The target was a cold-shock protein from Rhodococcus: MEHGVVLWFDAGLGHGFIRDDDGTEILVHYSQIDGSGYRFLTGGQRVRFEIGYGIFGRHAVNVQVC

The starting antibody Fv, its heavy (H:) and light (L:) chains each numbered sequentially, was: VH: QVQLVQSGAEVKKPGASVKVSCKGSGYSITKNSIHWVRQAPGQRLEWIGEIYALFGSKKYNQKFKGRVTLTVDISASTAYMELSSLRSEDTAVYYCARSERVTTVLYLDIWGQGTLVTVSS VL: DVVMTQSPLSLPVTPGEPASISCRSSQSLVDSLGDNLLNWYLQKPGQSPQLLIYGASNRFSGVPDRFSGSGSGTDFTLKISRVEAEDVGVYYCMQAKHDPYTFGQGTKVEIK

Predicted complex (target, then binder):
């Protein structure tokens, strides 16, 4: 379980980046945001998440706004 | 070192289509979005849309709805803009540009040399 | 669409004198983190646009310090403290907050 802050998220493109508490920037795709309806994040939100690996490389999964 | 190099000038008739290429070098095309911007003679710059190569996700200016298609060939490091149903008003220089972000601020830091598309009967 | 309005549209200047360009947006350009999503570009004759200022006030790498940007919300200014011959061209503000992104009309700076 990792924690970080959303750097930015583009709702039109469906992706953004999180900076974890160690300073690492991590890609987030809208499909990995926990919730219903139109999934998005806002810069400055604190989040918790896990690290996943897939065809897009290292990325955040199970992202929840804290 | 980082460059965007576009395909050459085109002359088209009304109703035709044009496909402009934009080859990136000196960076990984999957790191950034590629934007397309045009400028008709003596007119302001007009944003057409953007594509993020890693996901194939796109945003289009609604003014071009149904006429513009943005694609990317990651293996060739090349983005493409196709504009269909051309009209004389589409005569312009078409630019590709790479976006970058610092915090939330998006800006276009590298621009291609431009491609003149002339639509005349 | 967000309308970007520049003034003046034509700016003849004497070399060595200051220049000031205004840009107003029809909607606020401040985001949730307090950043202004307003950029300034210069298009020199026969060239592609080049970035000068991002985020209203941040000078892009390699841009001379005679260029400065200011403003917030809907009102923005680009200043050139001492115009040089290489500064001629058309200056555009661009908003990057609202879809679609839009540019101002341009301000043509030329030596008189």
């Amino acid at each position: 379980m990792e924690h970080g802050v959303v750097l930015w998220f583009d709702a039109g493109l469906g992706h953004g980046f999180i900076r974890d508490d160690d300073g690492t920037e991590i890609l987030v795709h809208y499909s990995q945001i926990d919730g219903s309806g139109y999934r998005f994040l806002t810069g400055g939100q604190r989040v918790r998440f896990e690290i996943g690996y897939g065809i897009f490389g290292r990325h955040a999964v199970n992202v929840q706004v804290c | 070192q980082v460059q965007l190099v576009q395909s050459g000038a085109e002359v088209k008739k009304p109703g035709a289509s044009v496909k402009v290429s934009c080859k990136g070098s000196g960076y990984s095309i999957t790191k950034n979005s590629i934007h397309w911007v045009r400028q008709a003679p003596g007119q302001r710059l007009e944003w057409i849309g953007e594509i993020y190569a890693l996901f194939g996700s796109k945003k289009y200016n609604q003014k071009f709805k149904g006429r513009v298609t943005l694609t990317v060939d990651i293996s060739a490091s090349t983005a493409y803009m196709e504009l269909s149903s051309l009209r004389s008003e589409d005569t312009a220089v078409y630019y590709c540009a790479r976006s970058e972000r610092v915090t939330t601020v998006l800006y276009l830091d590298i621009w291609g040399q431009g491609t003149l598309v002339t639509v005349s009967s | 669409d967000v309308v970007m309005t520049q003034s003046p549209l034509s700016l003849p200047v004497t070399p060595g004198e200051p220049a000031s360009i205004s840009c107003r947006s029809s909607q606020s350009l401040v985001d949730s983190l307090g950043d202004n999503l307003l950029n300034w570009y210069l298009q020199k004759p026969g060239q592609s646009p080049q970035l000068l200022i991002y985020g209203a006030s941040n000078r892009f790498s390699g841009v001379p310090d005679r260029f400065s940007g200011s403003g917030s919300g809907t009102d923005f200014t680009l200043k050139i403290s001492r115009v040089e011959a290489e500064d001629v061209g058309v200056y555009y503000c661009m908003q990057a907050k609202h879809d679609p992104y839009t540019f101002g009309q341009g301000t043509k700076v030329e030596i008189k």

None of these binders was made or assayed; all structures and binding effects are predictions.

## Variant 1

H:Y52Q/H:S57F/L:L33Y altered CDR-H2 and CDR-L1 of the starting design, whose contacts were unknown because it could not be placed reliably on the target. Predicted affinity fell. The variant's placement was also uncertain, leaving no structural explanation.

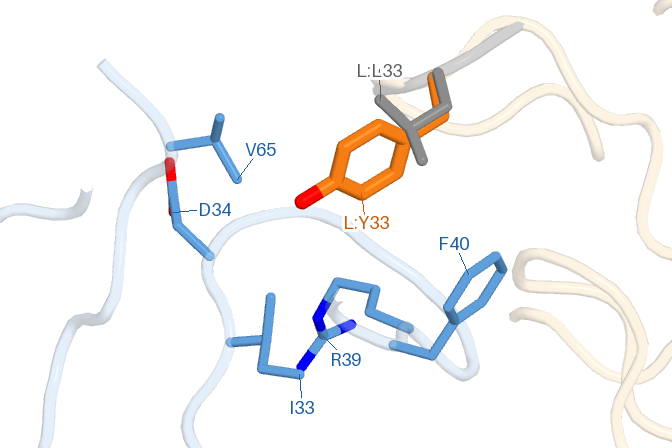
L:L33Y near target I33, R39 and F40, with the earlier binder overlaid on the variant's pose (old side chain gray, new orange, target blue). Here and below, any dashes link polar atoms that lie close in one sampled model; the text counts only contacts that most of the models share.

## Variant 2

H:F55H exchanged a CDR-H2 phenylalanine, its partners unknown, for a smaller, more polar ring. The substitution was computed to be unfavorable. No dependable binding mode emerged to show why.

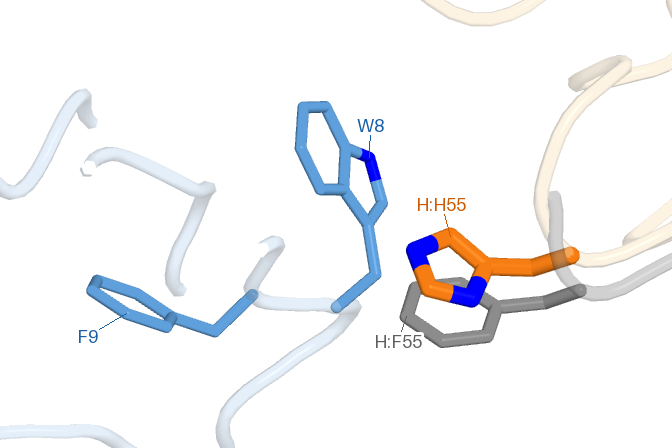
H:F55H near target W8 and F9, with the earlier binder overlaid on the variant's pose.

## Variant 3

H:Y52N/H:S57A/H:V105L trimmed two CDR-H2 side chains and enlarged one in CDR-H3, all without established contacts. Predicted affinity fell, and the starting design remained the running best. The complex was still too uncertain to interpret.

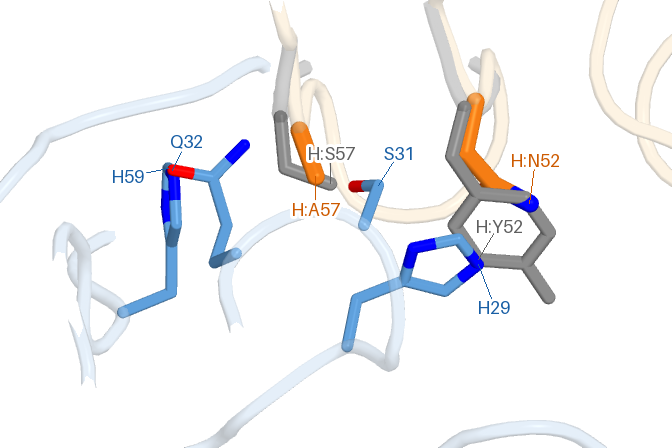
H:Y52N/H:S57A near target H29, S31, Q32 and H59, with the earlier binder overlaid on the variant's pose.

## Variant 4

H:T104S removed a methyl group from a CDR-H3 residue with no assigned partner, keeping its hydroxyl. Predicted affinity rose sharply, making this the running best. The antibody now had a defined pose, with H:S104 grazing target L7 and W8. Threonine's branch may have crowded these bulky residues or favored an unsuitable loop shape.

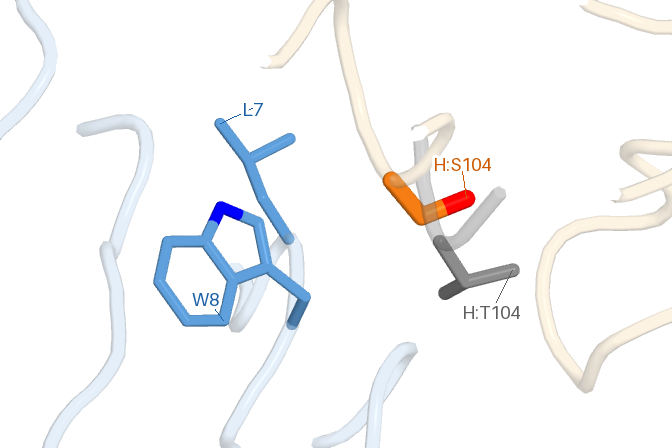
H:T104S beside target L7 and W8.

## Variant 5

H:T103G/L:S32G/L:K97Q spanned three loops. In CDR-H3, H:T103 had brushed target L7, W8 and R19; in CDR-L1, L:S32 had hydrogen-bonded to the backbone of target G43; in CDR-L3, L:K97 had no lasting partner.

The combination was computed to be favorable and became the running best. H:G103 kept the same light contacts, L:Q97 stayed uninvolved, and L:G32 only skimmed target G43 and G44. Glycine's small size and flexibility may have let the loops settle enough to offset the lost hydrogen bond, though no substitution could be credited individually.

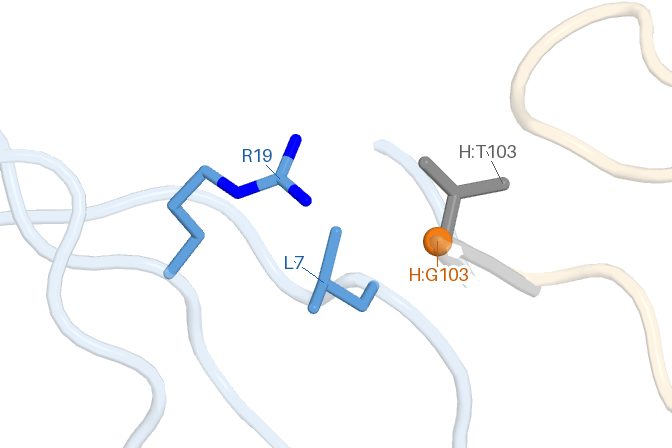
H:T103G beside target L7 and R19.

## Variant 6

H:S57L/H:R101I made two polar positions hydrophobic. H:S57 had rested against target L13 and hydrogen-bonded to its backbone, while H:R101, in CDR-H3, had lain against target W8. Predicted affinity fell steeply, and the pose became uncertain. Leucine cannot form a side-chain hydrogen bond, and isoleucine lacks the reach and flat cationic tip that suit arginine to tryptophan; either loss could have mattered.

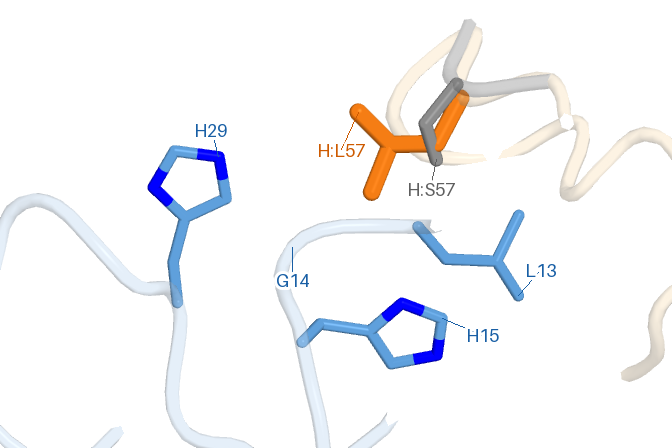
H:S57L near target L13, G14, H15 and H29, with the variant overlaid on the earlier pose.

## Variant 7

H:K31D/H:L54F reversed a CDR-H1 charge that had no steady partner and enlarged a CDR-H2 leucine lying against target F56. Predicted affinity was essentially unchanged, and neither substitution was kept. H:F54 reached target L27 as well as F56, illustrating that broader contact need not bring a net gain.

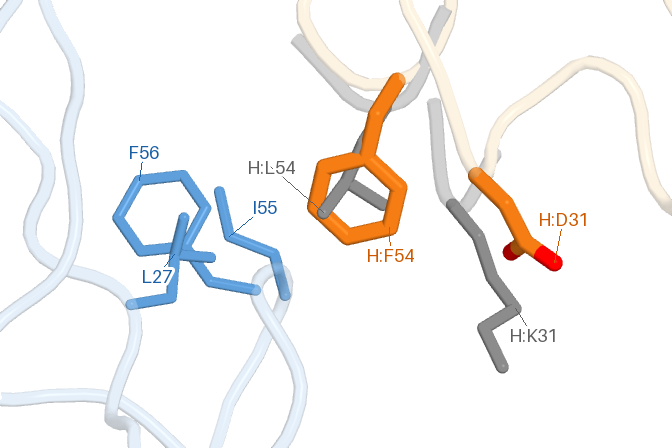
H:K31D/H:L54F with target L27, I55 and F56.

## Variant 8

H:Y52L/H:L54I/H:F55S reworked CDR-H2. H:Y52 had contacted target H15, H:L54 had met target F56, and H:F55 had nestled among target H15, L27, H29 and F56. The set was computed to be strongly unfavorable. No reliable pose remained, plausibly because two aromatic rings were gone and serine could not cover the patch that phenylalanine had occupied.

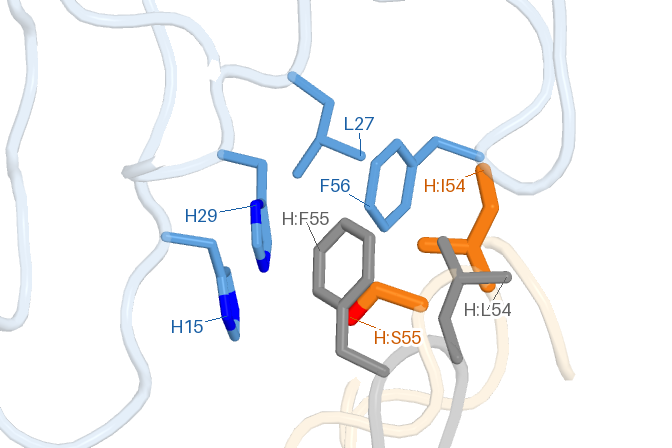
H:L54I/H:F55S with target H15, L27, H29 and F56.

## Variant 9

H:S57T/L:G32N/L:L33M changed the serine bonded to target L13, the glycine skimming target G43 and G44, and a leucine seated against target L7 and G44. Predicted affinity fell markedly. The antibody shifted: H:T57 met target Q32 and H59, L:N32 met target Y38 and F40, and L:M33 also met target F40. These contacts probably reflected displacement from a site that no longer fitted.

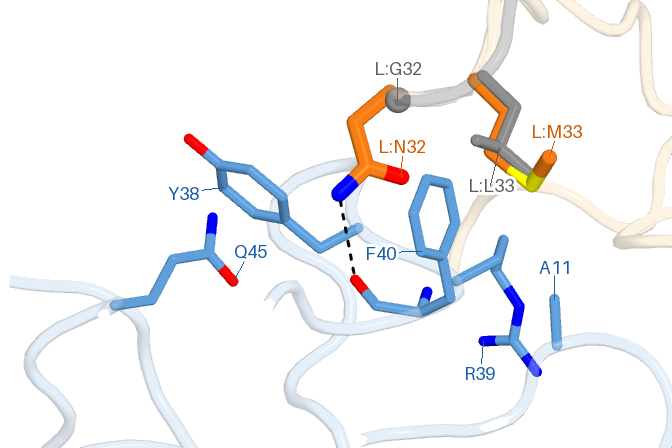
L:G32N/L:L33M near target Y38, R39 and F40, with the earlier binder overlaid on the variant's pose.

## Variant 10

H:S33R/H:S104N/L:Y101H involved only glancing contacts: H:S33 of CDR-H1 with target L13, H:S104 with target L7 and W8, and L:Y101 of CDR-L3 with target D10. A large fall in predicted affinity followed, with no trustworthy pose. A light contact need not mean spare room, and either serine's larger replacement may have crowded the interface.

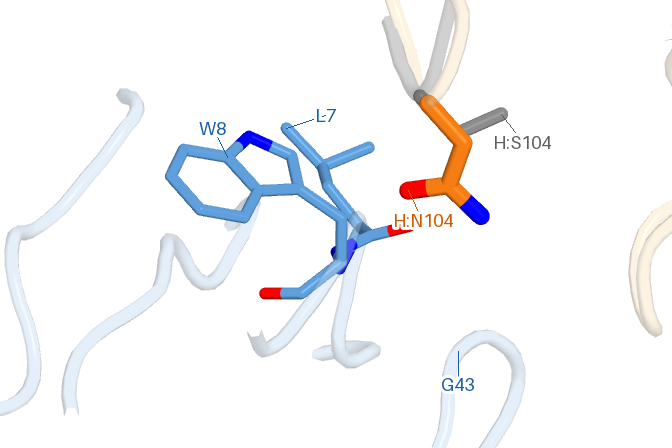
H:S104N near target L7, W8 and G43, with the variant overlaid on the earlier pose.

## Variant 11

H:G56D/H:Y107F added a carboxylate to CDR-H2 and removed a hydroxyl from CDR-H3, at positions without persistent target contact. Predicted affinity held about level, so variant 5 stayed the running best. Neither new residue engaged the target, which probably explained the tolerance.

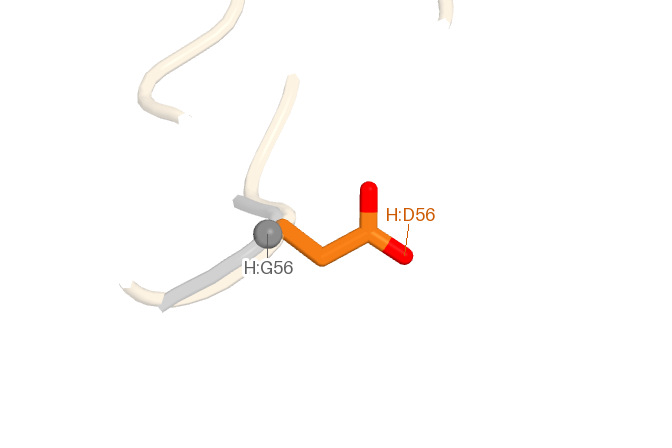
H:G56D, with no target residue near enough to be drawn.

## Variant 12

H:F55S/H:K58F/H:K59N again addressed CDR-H2. H:F55 had covered the patch around target L27, and H:K58 had grazed target G12 and L13. H:K59 had lain along target D10, G12 and L13, forming a salt bridge with the aspartate.

Together they were computed to be highly unfavorable, and the binding mode became unclear. Asparagine cannot replace lysine's charge, and H:F55S had also figured in variant 8. Loss of the salt bridge and loss of the ring were thus both plausible causes.

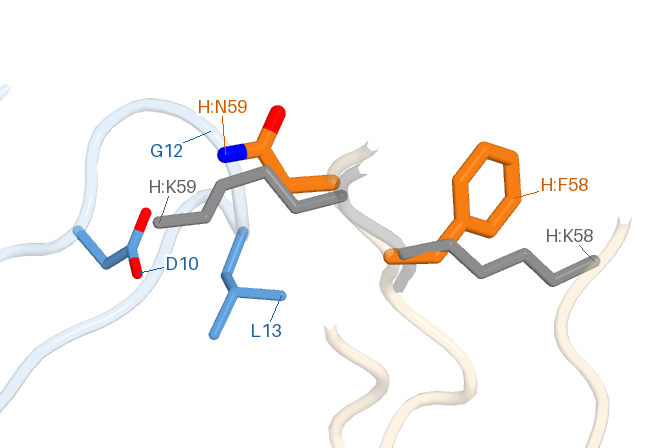
H:K58F/H:K59N with target D10, G12 and L13.

## Variant 13

L:L33I/L:D35E reshaped the CDR-L1 leucine touching target L7 and G44 and lengthened an aspartate with no stable contact. Predicted affinity rose, and the pair entered the running best. L:I33 lay against target L7 and G43, L:E35 remained unengaged, and H:S104 now pressed more closely on target W8. A small adjustment in the light chain may therefore have improved the seating of CDR-H3, although the two substitutions were not separated.

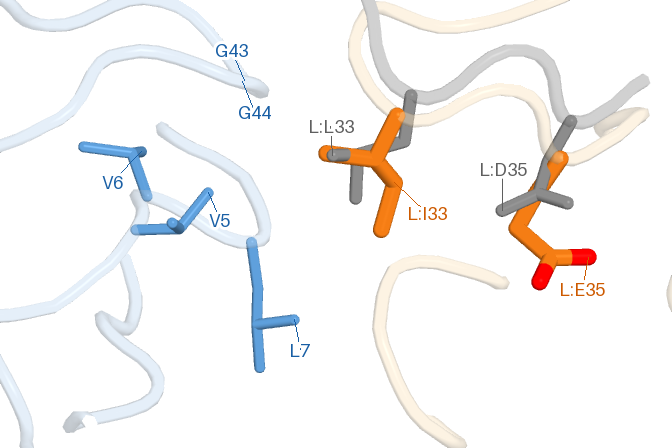
L:L33I/L:D35E with target V6, L7, G43 and G44.

## Variant 14

H:Y52F/H:S57Y/H:S104N altered the residues contacting target H15, L13 and W8, respectively. Predicted affinity fell far below that of the running best, and the antibody could no longer be placed with confidence. Enlarging the serines may have disrupted the backbone hydrogen bond at target L13 or the fit at target W8, though the missing H:Y52 hydroxyl could also have contributed.

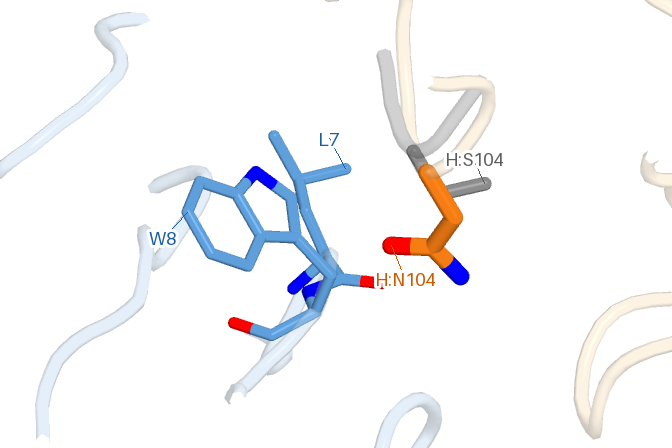
H:S104N near target L7 and W8, with the variant overlaid on the earlier pose.

## Variant 15

H:R101S/H:S104G/L:G32R shortened both side chains resting on target W8 and put arginine in place of the glycine near target G43 and G44. This was computed to be very unfavorable, with no well-defined complex. The tryptophan may have been left poorly covered, or the new arginine may have obstructed the approach of CDR-L1.

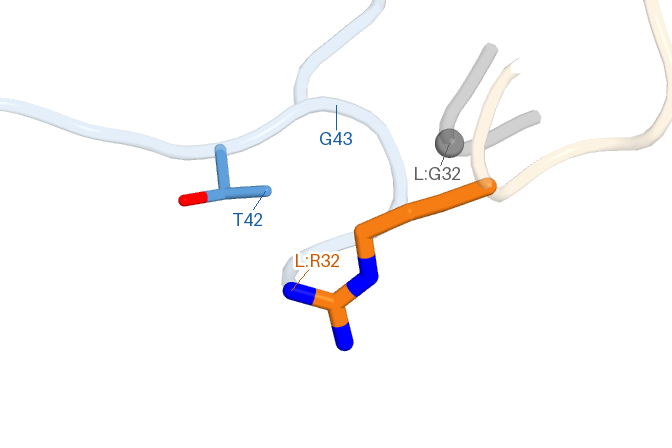
L:G32R near target T42 and G43, with the variant overlaid on the earlier pose.

## Variant 16

H:Y52T/H:F55Y removed the ring beside target H15 and added a hydroxyl to the ring among target H15, L27, H29 and F56. Predicted affinity fell. H:T52 still touched target H15, to which H:S57 gained a hydrogen bond, but H:Y55 retained only target H15 and L27. The hydroxyl, or the loss of the neighboring ring, may have turned H:Y55 away from the rest of the patch.

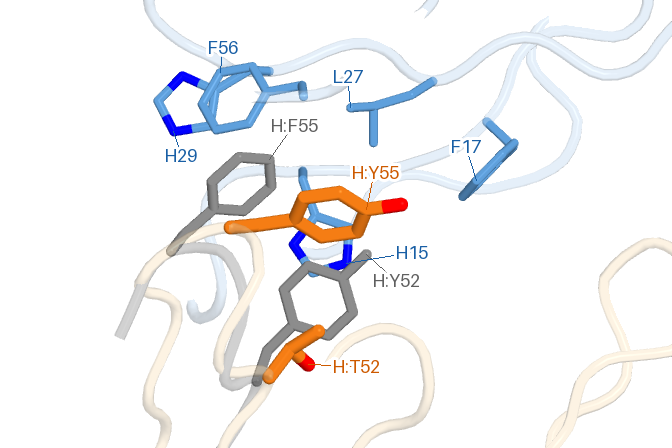
H:Y52T/H:F55Y with target H15, L27, H29 and F56.

## The final design

Variant 13 was the best overall, with predicted affinity far above the start and a confidently modelled interface. It carried H:T103G/H:T104S/L:S32G/L:L33I/L:D35E/L:K97Q, giving: VH: QVQLVQSGAEVKKPGASVKVSCKGSGYSITKNSIHWVRQAPGQRLEWIGEIYALFGSKKYNQKFKGRVTLTVDISASTAYMELSSLRSEDTAVYYCARSERVGSVLYLDIWGQGTLVTVSS VL: DVVMTQSPLSLPVTPGEPASISCRSSQSLVDGIGENLLNWYLQKPGQSPQLLIYGASNRFSGVPDRFSGSGSGTDFTLKISRVEAEDVGVYYCMQAQHDPYTFGQGTKVEIK

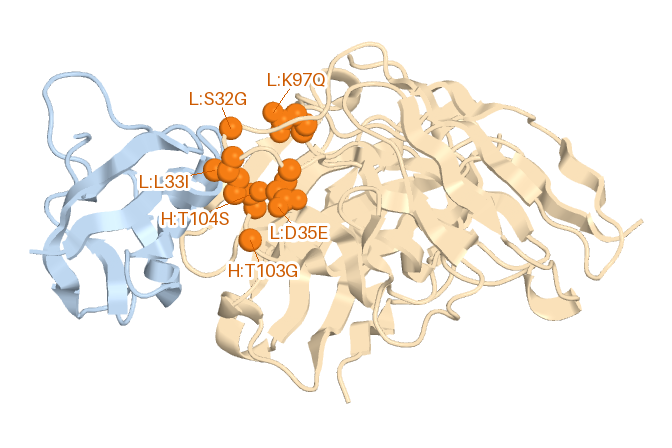
The final complex, with the target pale blue, the binder pale orange and side chains differing from the start as orange spheres.

The predictions favored a binder that covered two nonpolar and aromatic patches. H:F55 occupied the one formed by target H15, L27, H29 and F56, with H:Y52 alongside. At the other, branched, hydrophobic L:I33 met target L7, while long H:R101 and small H:S104 met target W8. Polar anchoring came from the H:S57 hydrogen bond to the backbone of target L13 and the H:K59 salt bridge to target D10. H:E50 also touched target L13 but placed a like charge near target D10, a possible liability that was never varied.

Serine over threonine at H:104 was the only gain traced to a single substitution. The remaining evidence came mostly from combinations, in which the predictions disfavored adding bulk at H:57, H:104 or L:32, replacing H:Y52 or H:F55, and giving up H:K59 or H:R101.